Fitting an antibody to a charged helical face of a UPF0033 domain

The site on this UPF0033 domain-containing protein poses a mixed chemical problem. Lysines and an arginine, whose charges need water or a polar partner, lie beside leucines and phenylalanines, which favor being covered. A binder must cope with both on one largely helical surface.

Target sequence: MKTVELDATGLKCPLPVLKARKALKGLAPGDRLDIRATDPGSPADIRAFCETFGHSLEASEPESGVFLFQILKG

The binder is an antibody Fv with a heavy chain (HC) and a light chain (LC), each numbered sequentially rather than by an antibody convention. Residues without a chain label belong to the target.

Starting design: VH: QVQLVQSGAEVKKPGSSVKVSCKASGGSFSKSIISWVRQAPGQGLEWMGGILVALRITNYAQKFQGRVTITADESTSTAYMELSSLRSEDTAVYYCAREDALVTDPYNSFDVWGQGTLVTVSS VL: AIRMTQSPSSVSASVGDRVTITCRASQGVDNGLAWYQQKPGRAPKLLISTASNLQSGVPSRFSGGGSGRGFTLTISSLQLEDFATYYCQQDYYDVDTFGQGTKVEIK

Computed backbone of the complex, before any changes:
């Protein structure tokens, strides 16, 4: 199992979810991607992406305005 | 077997719009990115934009922002590209191309291409 | 926007020659680089992905190398059917960008 970290802070939708998709293509099932983003549309985009592509998601906001998406590749 | 079949050639007047279709068969249309790439006569390839079909998420090259609209209809497995305010320099062959989300190779770019659609813009 | 610059713009070579085409990115693209072959009147064909991953059905005389900003496509022994234009393409950043192309002509 490996964990990849991706900084998507400052990027506007749809760029965070597109970057997440590309990073996850390089991972094996059971690997993890931790992505940070600041665009308020990111939680909805990332959630819809994970549901559609069969990934597990834990979302949080460790700092005000900074989202953390912890994605387990399905 | 994955195929992309595009609509036929078009002749358009400056200032009008064109909408090119790209019908997919085989593979997973909904989980793919469908991109549009054009090639003016004697020139290179120019990416215009793409759509992640299932989520209807679009991304456009800055040059075409505001003039291009890319859409998809999952019920017919068809993507569309509409380019407005046509000029003579928009004369080109327009290709659709697929990046399949189900392929496990993380770096597989455009592995399937449509046959191309010639759009001629002339007065 | 990231620029992809190919060299040479064209090359004239004989059957059996080794041909090397270079692609340089204005910014680092890691391994996010593909090579396409296009013959006149036809859609491009993906040859190599991930800088060096040869696609199924592509002859082994084609190979790719490099990473970051500098990449090569090599044809170890040029054949008549290799007469075409070759394009690199980065897919690392938010938008795809193609090089301007390299035309390979048979002497």
């Amino acid at each position: 199992m490996k964990t990849v970290e991706l900084d998507a802070t400052g990027l506007k939708c749809p760029l965070p979810v597109l970057k997440a998709r590309k990073a996850l293509k390089g991972l094996a099932p059971g690997d993890r991607l931790d992505i940070r983003a600041t665009d308020p549309g990111s939680p909805a985009d990332i959630r819809a992406f994970c549901e559609t592509f069969g990934h597990s998601l834990e979302a949080s906001e460790p700092e005000s305005g900074v989202f953390l998406f912890q994605i387990l590749k399905g | 077997q994955v195929q992309l079949v595009q609509s036929g050639a078009e002749v358009k007047k400056p200032g009008s719009s064109v909408k090119v279709s790209c019908k997919a068969s085989g593979g997973s249309f909904s989980k793919s990115i469908i991109s549009w790439v054009r090639q003016a006569p004697g020139q290179g390839l120019e990416w215009m934009g793409g759509i992640l079909v299932a989520l209807r998420i679009t991304n456009y090259a800055q040059k075409f922002q505001g003039r291009v609209t890319i859409t998809a209809d999952e019920s017919t497995s068809t993507a569309y590209m509409e380019l407005s305010s046509l000029r003579s320099e928009d004369t080109a062959v327009y290709y659709c191309a697929r990046e399949d989300a189900l392929v496990t190779d993380p770096y597989n770019s455009f592995d399937v291409w449509g046959q191309g659609t010639l759009v001629t813009v002339s007065s | 926007a990231i620029r992809m610059t190919q060299s040479p713009s064209s090359v004239s070579a004989s059957v059996g020659d080794r041909v090397t085409i270079t692609c340089r990115a204005s910014q680092g693209v890691d391994n996010g680089l593909a090579w396409y072959q296009q013959k006149p009147g036809r859609a491009p064909k993906l040859l190599i992905s991930t800088a060096s991953n040869l696609q199924s059905g592509v002859p082994s005389r084609f190979s790719g190398g490099g990473s970051g900003r500098g990449f090569t496509l090599t044809i170890s022994s040029l054949q008549l059917e290799d007469f075409a234009t070759y394009y690199c393409q980065q897919d690392y950043y938010d938008v795809d960008t193609f090089g301007q192309g390299t035309k390979v002509e048979i002497k």

Every structure and binding outcome here comes from computation, and none has been measured in an experiment. Each step modifies the running best, initially the starting design, and is compared with it.

Step 1. HC L55, in CDR-H2, rests on A48 and F49. HC T104, in CDR-H3, has no stable contact, and the backbone of LC D91, in CDR-L3, hydrogen-bonds to K22. Is HC L55I + HC T104Q + LC D91W likely to be harmful to binding?

Prediction: yes, likely very harmful. The variant cannot be placed reliably on the target, and the blame cannot be divided among the substitutions. The starting design stays.

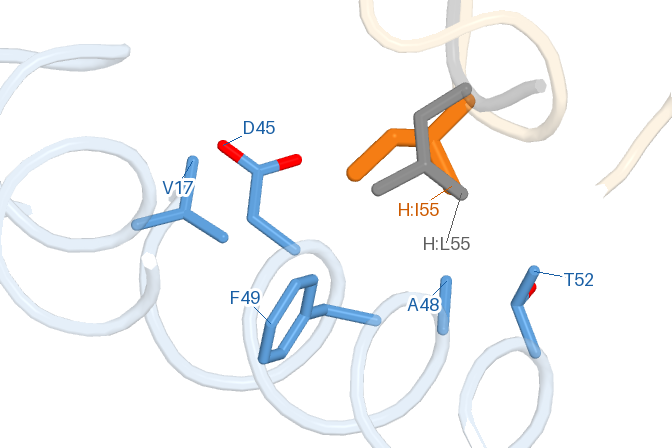
HC L55I near V17, D45, A48, F49 and T52, with the old side chain gray, the new one orange and target residues blue. In every panel, a dashed line is a polar contact in that particular model; a bond that most other predictions lack is treated as absent in the text.

Step 2. LC D91 is an acidic residue whose backbone bonds to K22. What does LC D91L alone do to binding?

Prediction: it impairs binding. Again the docking is uncertain. Leucine removes a negative charge beside the target's lysines, which may be the cost, and it is not kept.

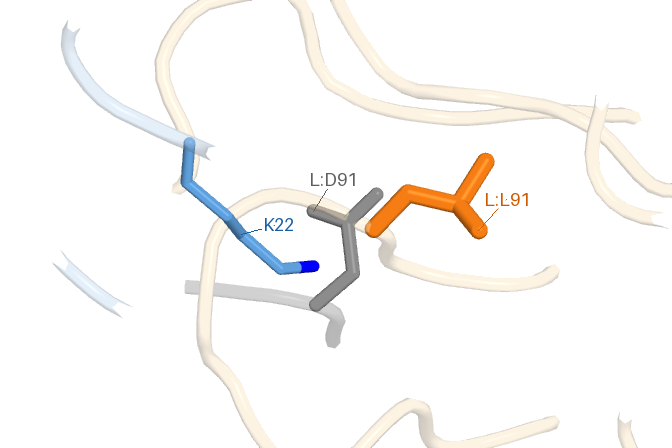
LC D91L beside K22.

Step 3. HC T104 has no regular partner, while LC D94, in CDR-L3, forms a salt bridge with K19. Is HC T104R + LC D94L better, worse or the same for binding?

Prediction: better. LC L94 lies against L15, L18, K19 and K22, and HC R104 reaches A28, though near the like charge of K73. Covering leucines and the hydrocarbon stems of lysines may be worth more than an exposed salt bridge, but neither substitution is tested alone. Both join the running best.

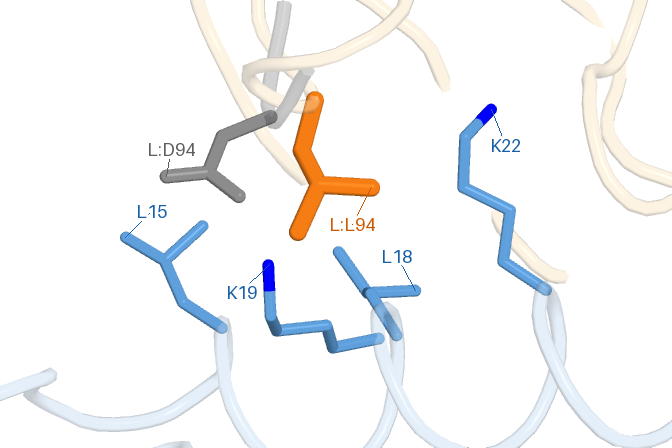
LC D94L among L15, L18, K19 and K22.

Step 4. HC I33, in CDR-H1, leans on R21. Is the effect of HC I33V on affinity enhancing, neutral or detrimental?

Prediction: detrimental. The shorter valine still meets R21. Elsewhere, LC D91 switches its salt bridge from K22 to K25, and LC D96 pairs with K22. These shifts do not clearly explain the loss. Isoleucine stays.

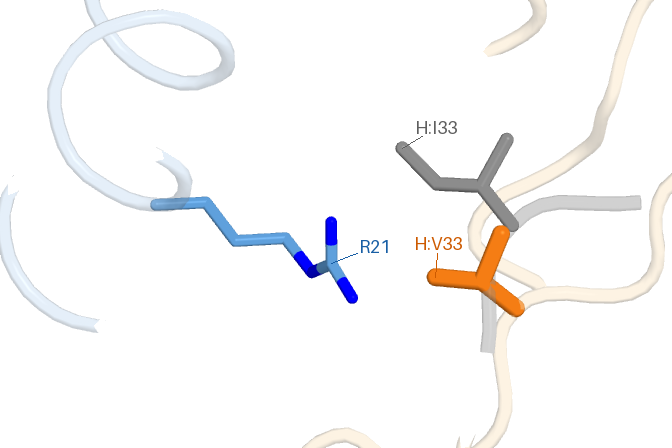
HC I33V beside R21.

Step 5. HC I57, in CDR-H2, touches P14 and L18. In CDR-H3, HC L102 has no lasting contact and HC D105 grazes K25. Does binding go up, down or stay flat with HC I57M + HC L102N + HC D105Y?

Prediction: up. HC M57 spans P14, V17 and D45, HC N102 brushes F53, and HC Y105 finds no consistent partner. The backbones of HC D100 and HC A101 now hydrogen-bond to R21, which HC V103 also touches, while LC D91 loses its bridge to K22. Methionine's flexible reach or a resettled CDR-H3 could account for the gain. All three are carried forward.

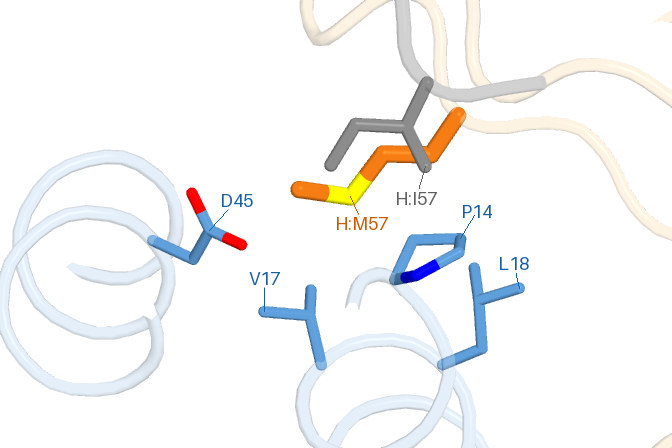
HC I57M with P14, V17, L18 and D45.

Step 6. LC Y93, in CDR-L3, hydrogen-bonds to K22 through its backbone. Is LC Y93R likely to harm binding?

Prediction: no, likely neutral. Arginine keeps the same bond, which suggests that the main chain matters more here than the tyrosine ring. The running best is unchanged.

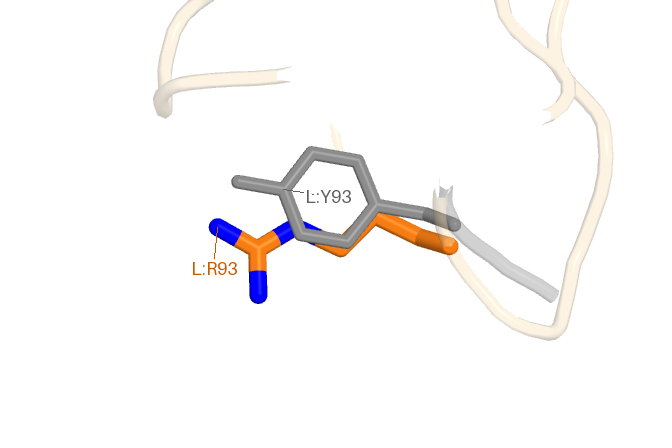
LC Y93R, with no target residue near enough to be drawn.

Step 7. HC L52, in CDR-H2, sits against F53. Explain what HC L52F does to binding.

Prediction: it severely impairs binding. The ring touches R21, F49 and F53, but the hydrogen bonds from HC K31 to T52 and HC N108 to K25 disappear, as does the LC D96 bridge to K22. The extra bulk probably nudges the binder out of position, so leucine is retained.

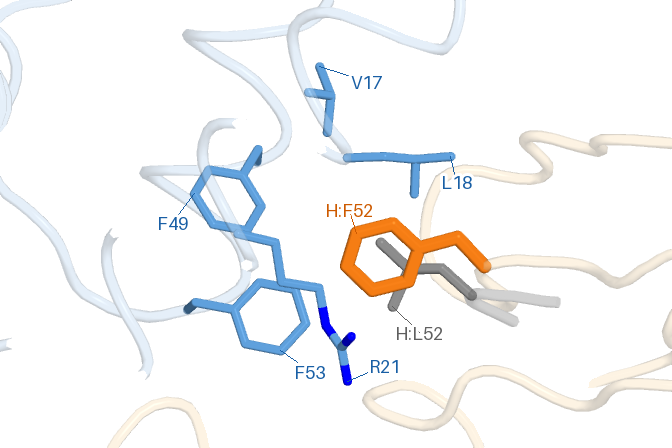
HC L52F surrounded by V17, L18, R21, F49 and F53.

Step 8. HC L55 covers A48 and F49. Is HC L55N better, worse or the same for binding?

Prediction: far worse. No dependable bound arrangement emerges. Asparagine is close to leucine in size, but its polar amide probably suits this nonpolar patch poorly. It is dropped.

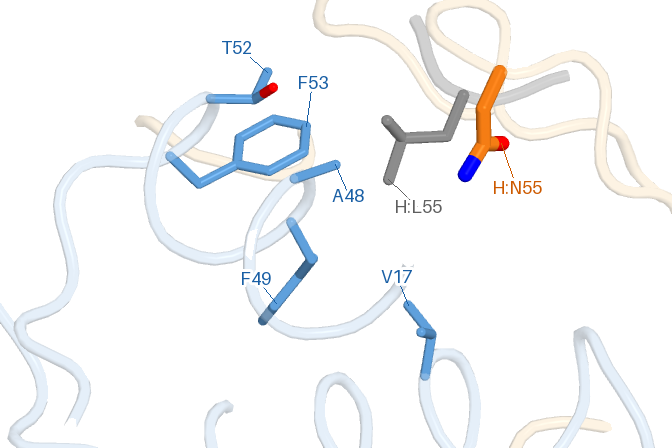
HC L55N overlaid on the earlier design's pose, near V17, A48, F49, T52 and F53.

Step 9. HC R104 now hydrogen-bonds to the backbone of G74, and the LC Y93 backbone bonds to K22. How would you classify HC R104W + LC Y93Q for affinity: enhancing, neutral or detrimental?

Prediction: detrimental. HC W104 lies on P29 instead, and LC Q93 only skims K22. LC D91 regains its bridge to K22, but HC A101 and HC V103 let go of R21. Lost hydrogen bonds may outweigh the new packing, though either substitution could be responsible. Neither is kept.

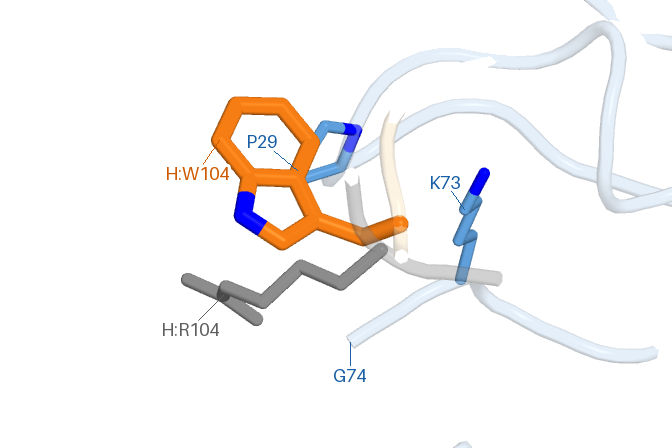
HC R104W with P29, K73 and G74.

Step 10. HC L55 still lies over A48 and F49. Up, down or flat: how does HC L55P affect binding?

Prediction: sharply down. The complex is left without a trustworthy pose. Proline lacks leucine's reach and restricts the backbone, so it may both uncover the patch and distort the loop. Leucine remains.

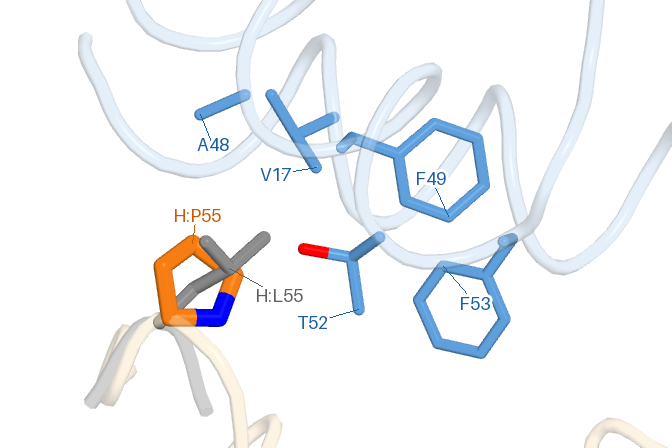
HC L55P near V17, A48, F49, T52 and F53.

Step 11. Neither HC Y107, in CDR-H3, nor LC G32, in CDR-L1, holds a stable contact. Is HC Y107S + LC G32M likely to be harmful to binding?

Prediction: no, likely beneficial. Both new residues press against K25. HC Y105 settles onto L27 and A28 and LC D91 bridges to K22 again, although HC N108 loses its bond to K25. Removing a large ring while adding a flexible chain may let the loops close around this end of the helix. The pair is adopted, with the credit undivided.

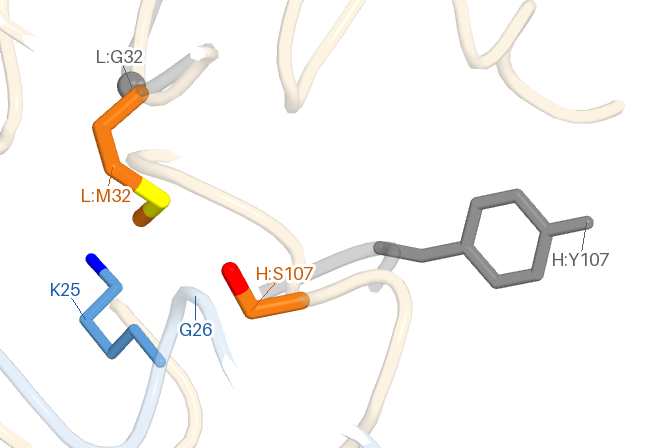
LC G32M and HC Y107S with K25 and G26.

Step 12. HC I33 still contacts R21, now in a binder carrying the substitutions of steps 5 and 11. What does HC I33V do to binding in this setting?

Prediction: it enhances binding. Valine keeps the contact, and HC L52 now reaches R21 too. The smaller side chain may leave room that the altered interface can use. The reversal from step 4 shows that a substitution's effect can depend on the rest of the design. Valine is carried forward.

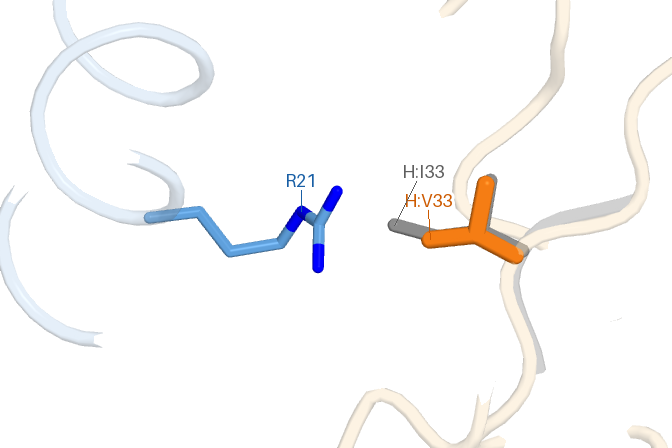
HC I33V next to R21.

Step 13. HC L55 meets A48 and F49, while LC Y92, in CDR-L3, only grazes K22. Is HC L55I + LC Y92L better, worse or the same for binding?

Prediction: much worse. HC I55 keeps F49 but loses A48, and LC L92 is as marginal as the tyrosine. Isoleucine branches nearer the backbone and may fit the patch badly, though it is not tested alone. The pair is rejected.

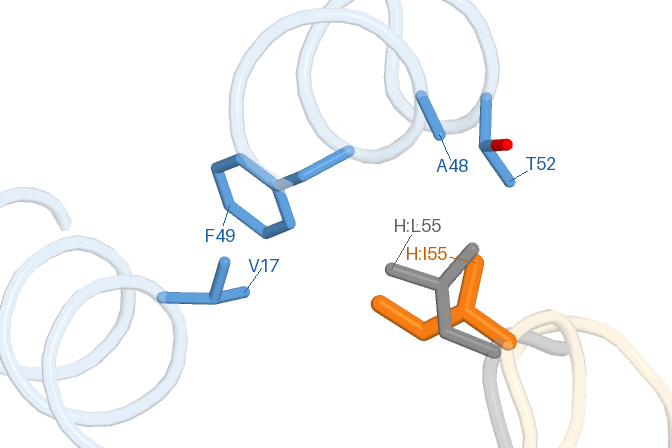
HC L55I with V17, A48, F49 and T52.

Step 14. HC L55 sits on A48 and F49, and HC Y105 lies along G26, L27 and A28. Is HC L55W + HC Y105R enhancing, neutral or detrimental to affinity?

Prediction: strongly detrimental. HC W55 spreads over A48, F49, T52 and F53, but HC R105 has no settled contact. HC K31 loses its bond to T52, HC L52 leaves F53, and HC V103 leaves K73. Tryptophan may displace its neighbors, and arginine adds positive charge near a basic surface. Neither is retained.

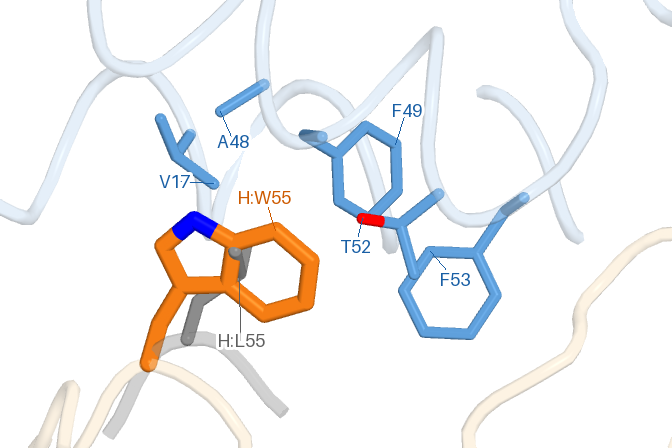
HC L55W with V17, A48, F49, T52 and F53.

Step 15. HC E99, in CDR-H3, forms salt bridges with R21 and K25, and LC D91 with K22 and K25. HC Y105 covers G26 through A28. Does HC E99D + HC Y105T + LC D91N send binding up, down or leave it flat?

Prediction: down. HC D99 keeps its bridges and adds a backbone bond to R21. HC T105 makes only a main-chain bond with K25, and LC N91 one with K22. New contacts appear at L15, K25 and G26, but HC K31 loses its bond to T52, HC V103 leaves K73, and HC S107 leaves K25. The missing ring and missing charge are both plausible costs. The running best stands.

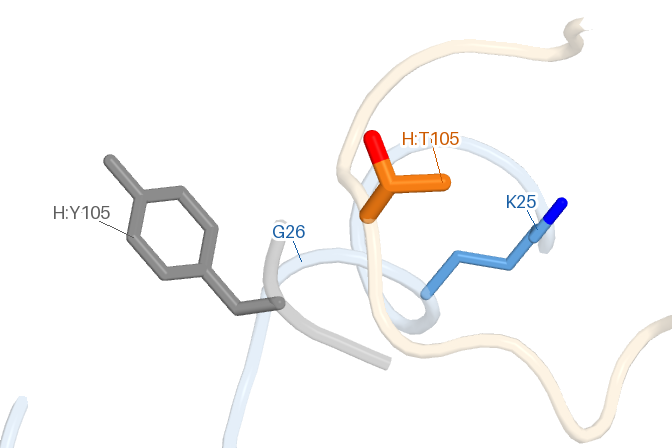
HC Y105T near K25 and G26, with the old binder overlaid on the new pose.

Step 16. HC L55 contacts A48 and F49, and the LC Y93 backbone bonds to K22. Is HC L55I + LC Y93I likely to harm binding?

Prediction: yes, likely very harmful. LC I93 preserves the bond, while HC I55 again loses A48. Every variant containing HC L55I fares badly, which points toward that substitution without isolating it. This pair is also discarded.

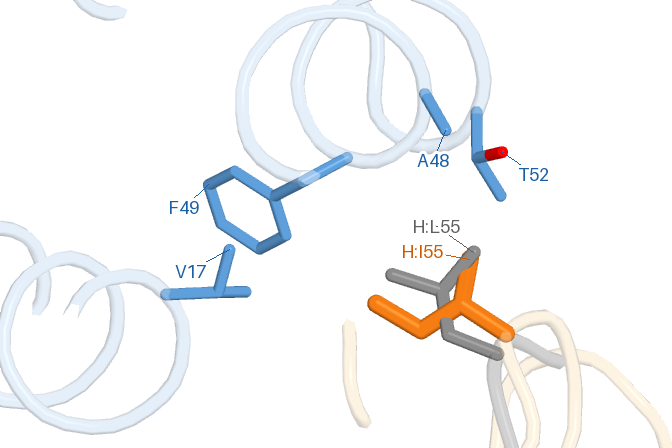
HC L55I beside V17, A48, F49 and T52.

The overall best is the design from step 12, predicted to bind far better than the start and with a confidently modelled interface. It carries HC I33V + I57M + L102N + T104R + D105Y + Y107S and LC G32M + D94L.

Final design: VH: QVQLVQSGAEVKKPGSSVKVSCKASGGSFSKSVISWVRQAPGQGLEWMGGILVALRMTNYAQKFQGRVTITADESTSTAYMELSSLRSEDTAVYYCAREDANVRYPSNSFDVWGQGTLVTVSS VL: AIRMTQSPSSVSASVGDRVTITCRASQGVDNMLAWYQQKPGRAPKLLISTASNLQSGVPSRFSGGGSGRGFTLTISSLQLEDFATYYCQQDYYLVDTFGQGTKVEIK

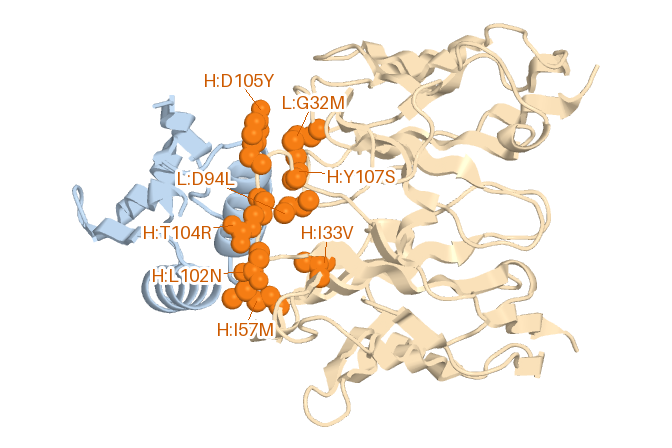
The final complex, with the target pale blue, the binder pale orange and side chains that differ from the start as orange spheres.

On the nonpolar patch of A48, F49 and F53, the predictions favor leucine at HC 52 and HC 55, with HC K31 bonding to the backbone of T52 nearby. Around R21, K22 and K25, they favor a ring of acids: HC E99, LC D91 and LC D96. Valine suits HC 33 beside R21, but only in the later design.

Around this core, the favored combinations put methionine at HC 57 over P14 and V17, leucine at LC 94 over L18 and K19, and tyrosine at HC 105 along G26 to A28. Methionine at LC 32 and a small serine at HC 107 flank K25. LC 93 contributes through its backbone and tolerates arginine.

The predictions argue against an aromatic ring at HC 52, removing the charge at LC 91, and any tested replacement for HC L55, whether polar, rigid, differently branched or bulky. They favor a close fit that preserves neighboring contacts over a larger side chain that simply touches more of the target.